Scientist: The target is a lipoprotein from an unclassified Agarivorans, possibly just one domain of it: MFSVKNNIVWLAVLLGVTACNSDKPLTDQNYTLHSSYSIENLSNYPFSLSITLNQQVITLGASPFSGTIAPGERRSLLEFVDIANANNPPSASFEQLTIQADLGDGMRTVYQQVTDQDWQHTISSNSKENYLLTLVDADLAL

The starting binder is a nanobody, numbered sequentially along its chain: QVQLVESGGGLVQAGGSLRLSCAASGSISSALLVGWYRQAPGKQRELVAAIFRNGRPYYADSVKGRFTLSRDNAKNTVYLQMNSLKPEDTAVYYCNVAKSDFYWGQGTQVTVSS

Here is the predicted structure of the unmutated complex.
């Protein structure tokens, strides 16, 4: 019966040609990543936020938080799902993120340049990530 | 929490058709994504078809023109019509709904024989 030849040809061709033991990485296209971004206000001052998103994030139907973040509050700013190969650091998602507070002499900007190193990156599964910005009084401009 | 129940998988000859269904226990109208993934033996799981929150569709290049994703929000059900099936389409197919968390079905086997 011819089954042995079919098995041998199938095994040799697939394993020999596709020898995925090469140093080439496997593609990770065609999967999604859930990305979320939060802020924790551990200062004594309310935060007023102004957020604009990169266009690619807007096209996914994402809407950023709008409003004020009270002292002691942790607030989700943005979440979305996209086809992704890696992570989505804050600088790739926010076009602008500006935080203003009144430190006693009027509203002033206390954070505005999105610097990825300011955010704690947590990966809760292969397909979920969170970025957390925590601000205390010492982080605010005087 | 959303539970997902898939149906419609099976064995079919090349050139044939199957329709997969995924019934959700909760609303899918607010989902960030609804769609279908597949995983063939020895391969990474891949996104086959999806509808994003803003209504944008996605189809993997390997299935464009052959597969059609649709949803019925009133029935909380997602469908994948698979036409002109090929042996390369053999895989376990998973329904996926993404909200604040990802919800997955247990998978349904599709086997396309030559």
């Amino acid at each position: 019966m011819f089954s042995v030849k079919n098995n041998i040809v199938w095994l040799a061709v697939l394993l020999g040609v596709t020898a995925c033991n090469s140093d080439k990485p496997l593609t990770d296209q065609n999967y999604t990543l859930h990305s979320s971004y939060s802020i924790e206000n551990l200062s004594n001052y309310p935060f007023s936020l102004s957020i604009t998103l990169n266009q690619q994030v807007i096209t996914l139907g994402a809407s950023p938080f709008s409003g004020t973040i009270a002292p002691g509050e942790r607030r989700s700013l943005l979440e979305f799902v996209d086809i992704a190969n890696a992570n989505n650091p804050p600088s790739a998602s926010f076009e602008q993120l500006t935080i203003q507070a009144d430190l006693g002499d009027g509203m002033r900007t206390v954070y505005q340049q999105v610097t990825d190193q300011d955010w704690q990156h947590t990966i809760s599964s292969n397909s979920k990530e969170n970025y957390l910005l925590t601000l205390v009084d010492a982080d605010l401009a005087l | 929490q959303v539970q997902l129940v898939e149906s419609g998988g099976g064995l079919v000859q090349a050139g044939g058709s199957l329709r997969l269904s995924c019934a959700a226990s909760g609303s899918i109208s607010s989902a960030l994504l609804v769609g279908w993934y597949r995983q063939a033996p020895g391969k990474q799981r891949e996104l086959v078809a999806a509808i994003f929150r803003n209504g944008r569709p996605y189809y993997a290049d390997s299935v464009k023109g052959r597969f059609t994703l649709s949803r019925d929000n009133a029935k909380n059900t997602v469908y994948l019509q698979m036409n002109s099936l090929k042996p390369e389409d053999t895989a376990v197919y998973y329904c996926n709904v993404a909200k604040s968390d990802f919800y997955w079905g247990q998978g349904t086997q599709v086997t396309v024989s030559s």

Where do they meet?

Colleague: On target strands carrying T32, H34, E79 to I83 and K128, plus nearby S127 and helical T59 and L60. All three binder CDRs and some framework take part. Every structure and outcome here is computed, not measured.

Scientist: The starting design is our reference. Its F102, in CDR3, rests against target H34, V81, S127 and K128. Does F102V improve predicted binding?

Colleague: No, it worsens, and no reliable pose emerges. In this setting, valine may leave too much of the ring's space empty.

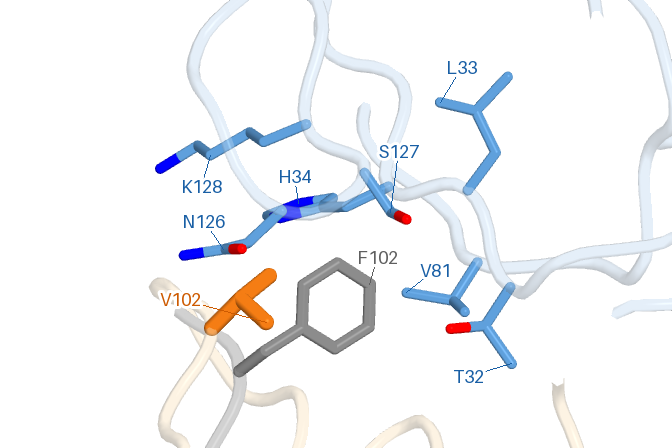
F102V near target H34, V81, S127 and K128, with the old side chain gray, the new one orange and target residues blue. Throughout, dashed lines are the polar contacts of just the one model drawn; some don't hold up in repeat predictions, and the text doesn't count them.

Scientist: Binder N54, in CDR2, hydrogen-bonds to the target's T59 backbone and touches G61. Up, down or flat after N54R?

Colleague: Predicted down, with the pose uncertain. Arginine is probably too long to replace a short amide so near the backbone.

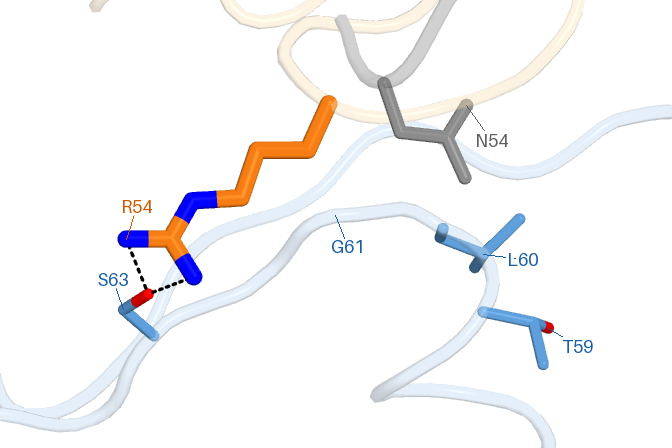
N54R near target T59, L60 and G61.

Scientist: In CDR2, F52 touches target L60 and I83, and Y58 touches I83. In CDR3, D101 forms a salt bridge with target K128. Are F52L, Y58D and D101S together expected to enhance or reduce affinity?

Colleague: Expected to reduce it sharply, leaving no trustworthy pose. Two rings and a charge disappear at once, so no single substitution can be blamed.

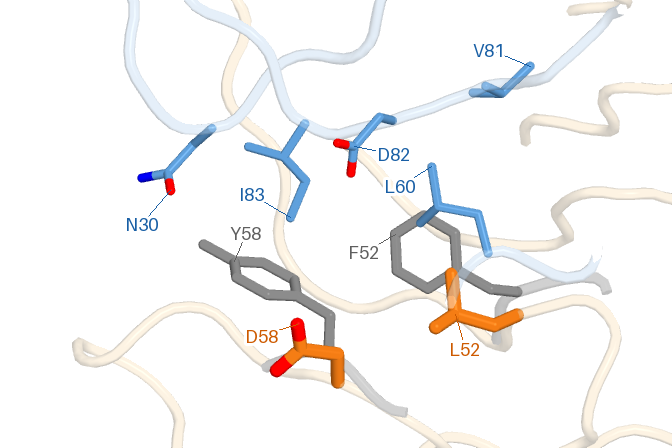
F52L and Y58D, laid onto the reference pose, near target L60 and I83.

Scientist: Does F52W, at that same L60 and I83 patch, improve predicted binding?

Colleague: Yes, and it becomes the reference. Tryptophan keeps both contacts and hydrogen-bonds to the target's V81 backbone, while binder R56 reaches target T59. A broad ring with an NH donor apparently outweighs the loss of framework hydrogen bonds to the target's N30 and T32 backbone.

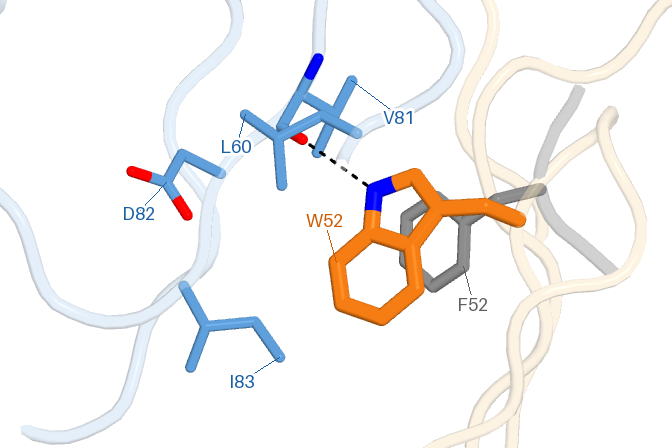
F52W near target L60, V81 and I83.

Scientist: W52 now has those contacts and that backbone bond. Which way does W52Y go?

Colleague: Down, in the prediction. Tyrosine keeps target L60 and hydrogen-bonds to D82, but gives up I83 and the V81 bond, apparently a poor exchange.

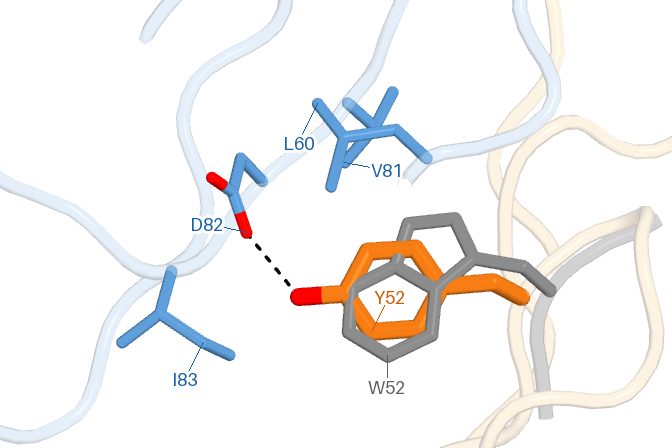
W52Y near target L60, V81, D82 and I83.

Scientist: The backbone of binder S100, in CDR3, hydrogen-bonds to target K128. Is S100K expected to enhance or reduce affinity?

Colleague: Expected to do neither, so serine stays. The bond persists, presumably because it doesn't involve the binder's side chain.

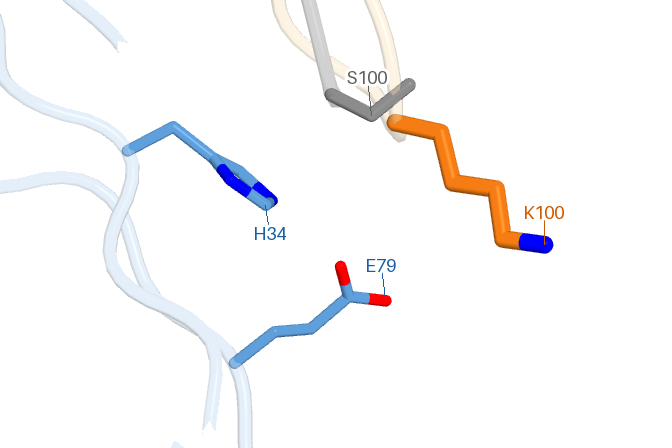
S100K near target H34 and E79.

Scientist: Binder F102 now lies against target T32, H34, V81 and S127. Does F102H help predicted binding?

Colleague: No, it weakens it. Histidine hydrogen-bonds to S127 but loses the packing, the pose shifts, and binder D101's salt bridge breaks. The spot seems to suit a less polar side chain.

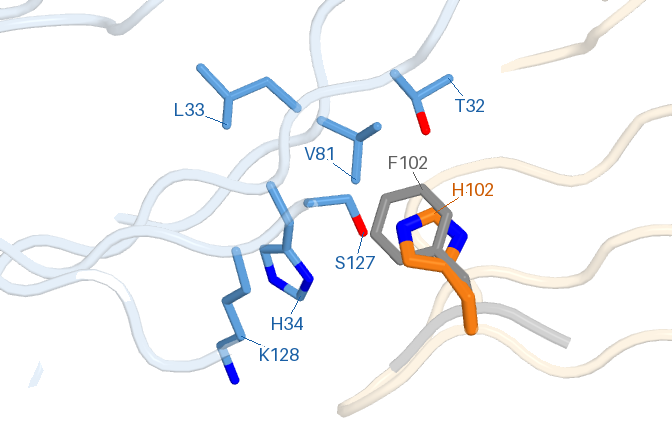
F102H near target T32, H34, V81 and S127.

Scientist: Binder L33, in CDR1, touches target V81. Up, down or flat after L33M?

Colleague: Predicted up, making this the reference. Methionine touches the same V81, so the contacts don't explain the gain. Its flexible, unbranched chain may fit more comfortably.

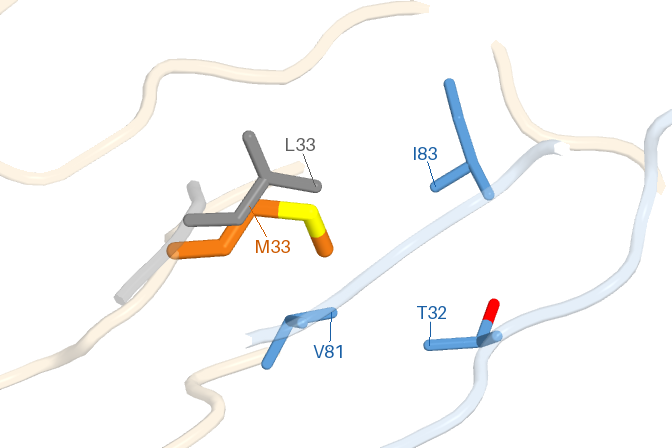
L33M near target T32, V81 and I83.

Scientist: Binder F102 here meets target T32, L33, H34, V81 and S127. Should F102Y enhance or reduce affinity?

Colleague: It's expected to reduce it. Tyrosine hydrogen-bonds to T32 and the backbones of H34 and S127, but no longer packs against T32, L33 or V81. As with histidine, polar bonds seem not to repay lost packing.

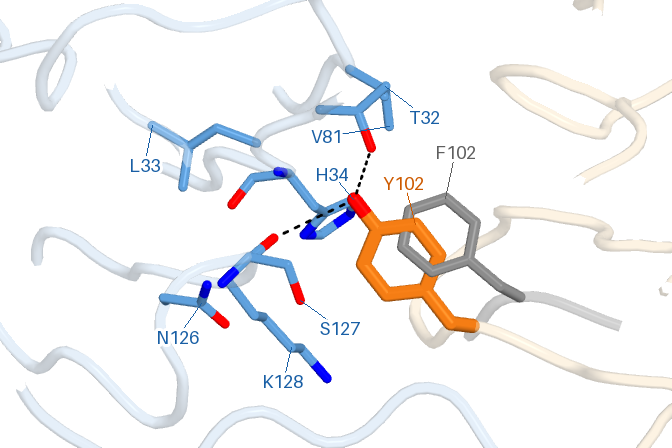
F102Y near target T32, H34, V81 and S127.

Scientist: Binder M33 rests on target V81. Does M33I improve predicted binding?

Colleague: No, it's far worse, and the binder can't be placed with confidence. Isoleucine branches next to the backbone, which may crowd this position.

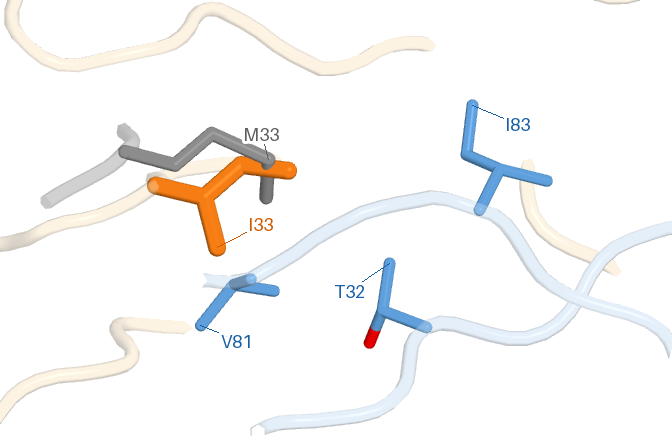
M33I near target T32, V81 and I83.

Scientist: Binder R56, in CDR2, touches target T59. Binder S100 hydrogen-bonds to target E79 as well as K128, and binder F102 keeps its packing. Up, down or flat after R56Y, S100N and F102V together?

Colleague: Predicted up, and all three enter the reference. Y56 covers target T59 and L60, N100 keeps only the K128 bond, and V102 touches T32 and S127. Binder Y37 and N54 regain bonds to the target backbone, though D101's salt bridge and Y58's packing go. The Y56 ring may help, but no substitution is isolated. F102V alone hurt the starting design, so its surroundings seem to matter.

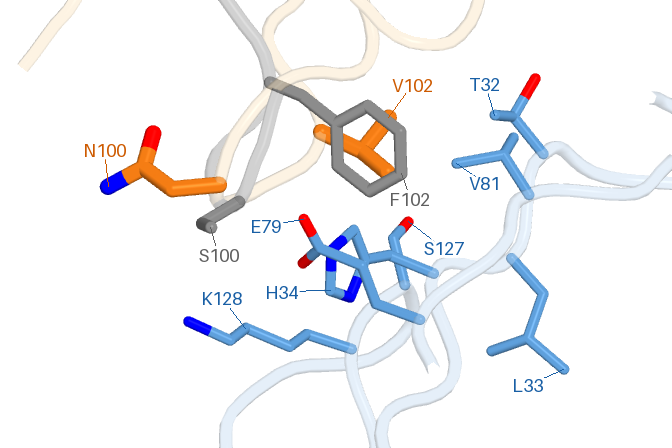
F102V and S100N near target T32, E79, S127 and K128.

Scientist: With binder V102 against target T32 and S127, is V102L expected to enhance or reduce affinity?

Colleague: To reduce it greatly. Leucine touches the same pair, but binder N96 loses its hydrogen bond to target T32, and D101 its contact with K128. Leucine's shape may displace this CDR3.

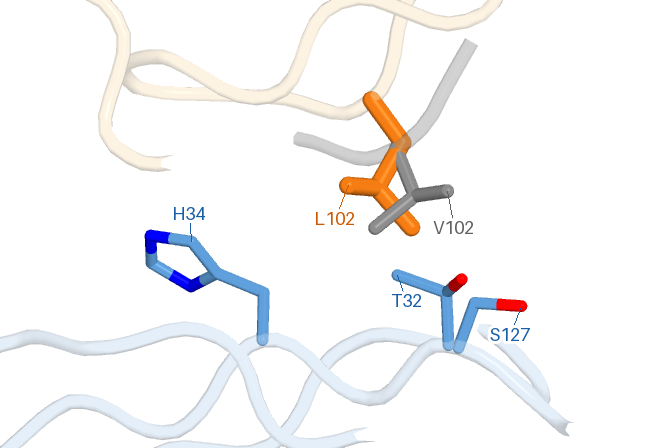
V102L near target T32, H34 and S127.

Scientist: Binder N54 holds the target's T59 backbone, Y56 covers T59 and L60, and N100 bonds to K128. Do N54R, Y56W and N100Y together improve predicted binding?

Colleague: No, it falls steeply, with no dependable pose. All three add bulk. N54R was unfavorable alone, but the others may contribute.

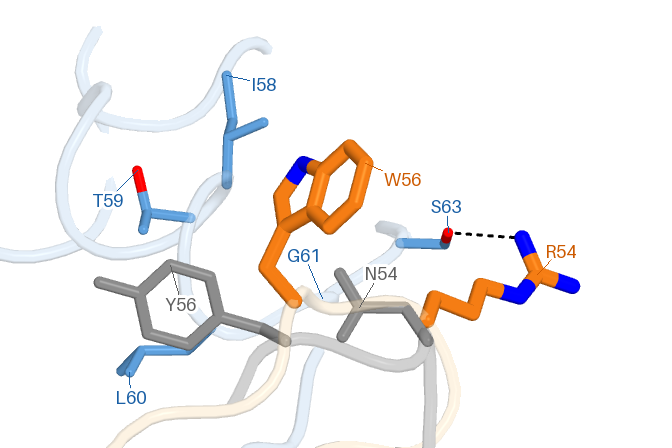
N54R and Y56W near target T59, L60 and G61.

Scientist: Binder P57, in CDR2, has no lasting target contact. Up, down or flat after P57T?

Colleague: Predicted flat, so proline stays. Threonine makes no lasting contact either, which probably explains the indifference.

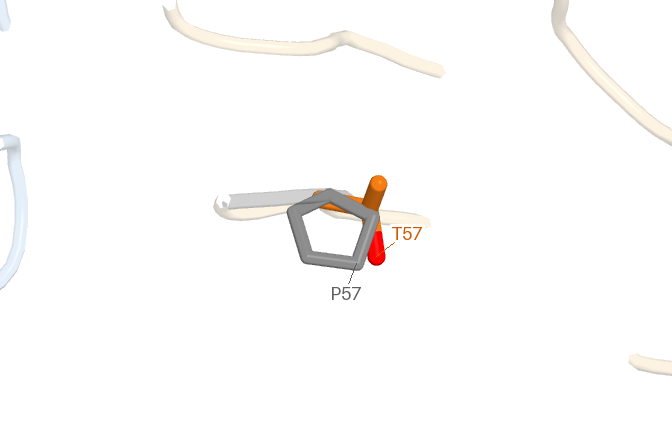
P57T, with no target residue close enough to draw.

Scientist: Next door, Y56 lies on target T59 and L60. Should Y56P enhance or reduce affinity?

Colleague: A large reduction is expected. Proline loses both contacts, and binder N54's bond to T59 goes too. It probably removes useful surface and distorts the loop.

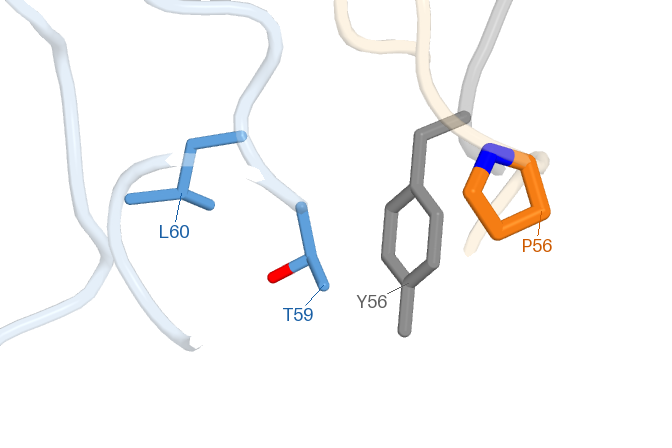
Y56P near target T59 and L60.

Scientist: Binder N100 bonds to target K128 through its backbone. Does N100G improve predicted binding?

Colleague: No, it's much worse. That bond survives, but binder K99 loses its backbone hydrogen bond to target H34, and M33 its contact with T32. Serine and lysine were tolerated earlier, so glycine's flexibility may be unsettling the loop.

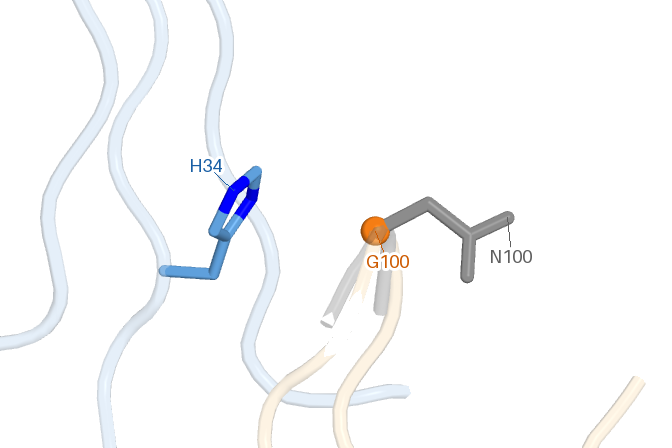
N100G near target H34.

Scientist: Binder A98, in CDR3, touches target V81. Which way does A98V go?

Colleague: Far down, in the prediction. Valine adds contacts with target T32 and H34, but binder M33, K99 and D101 lose theirs with T32, H34 and K128. The extra bulk probably wedges its neighbors away.

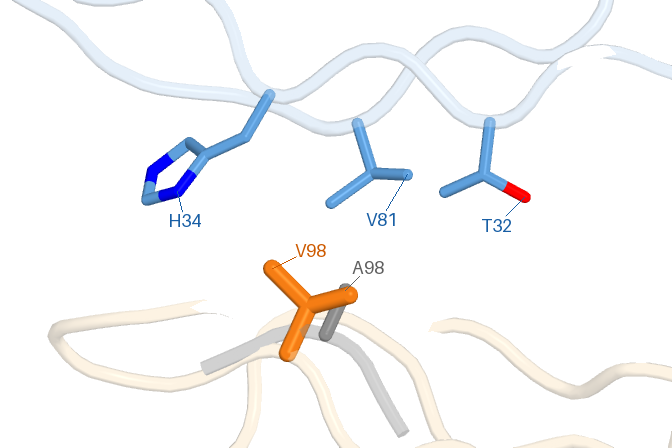
A98V near target T32, H34 and V81.

Scientist: Binder M33 now touches target T32 and V81. Is M33L expected to enhance or reduce affinity?

Colleague: Expected to reduce it. Leucine keeps V81 but trades T32 for I83, and binder D101 leaves target K128. Again, an unbranched chain seems to fit better.

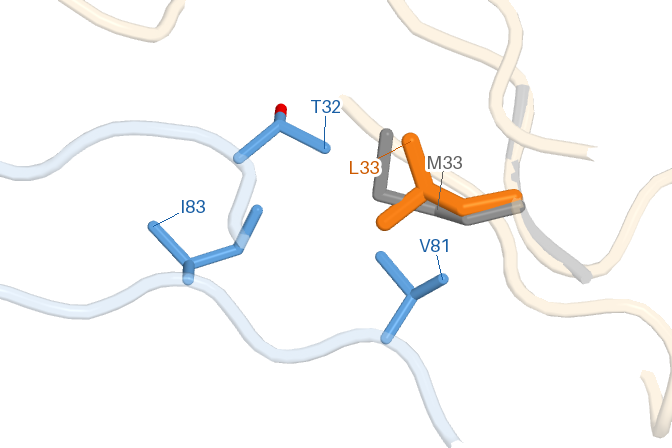
M33L near target T32, V81 and I83.

Scientist: Which design is best overall?

Colleague: The one carrying L33M, F52W, R56Y, S100N and F102V. It has a confidently modelled interface and is predicted to bind far better than the start: QVQLVESGGGLVQAGGSLRLSCAASGSISSALMVGWYRQAPGKQRELVAAIWRNGYPYYADSVKGRFTLSRDNAKNTVYLQMNSLKPEDTAVYYCNVAKNDVYWGQGTQVTVSS

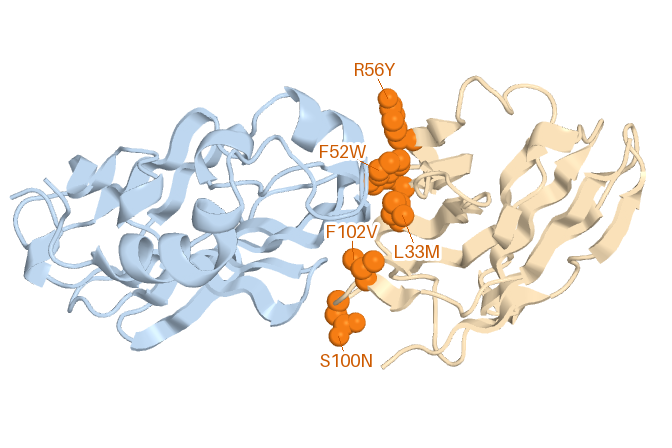
The final complex, with the target pale blue, the binder pale orange and the side chains that differ from the start as orange spheres.

Scientist: So what does this target want from a binder?

Colleague: The predictions favor nonpolar cover for target L60, V81 and I83, secured by hydrogen bonds, many involving backbone. In CDR1, that means flexible methionine at 33, beside L32 on the target's E79 to V81 strand. In CDR2, it means tryptophan at 52, short asparagine at 54 and probably tyrosine at 56.

In CDR3, they favor small alanine at 98 and a loop that preserves the bonds from binder 96, 99 and 100 to target T32, H34 and K128. Framework Y37 also holds T32. Position 102 suits a nonpolar residue matched to its surroundings: phenylalanine in the early designs, valine in the final one.

They disfavor branching at 33, arginine at 54, proline at 56, extra bulk at 98, glycine at 100, and polar rings at 102, as well as leucine there in the final loop. A new contact is no bargain if it costs the neighbors theirs.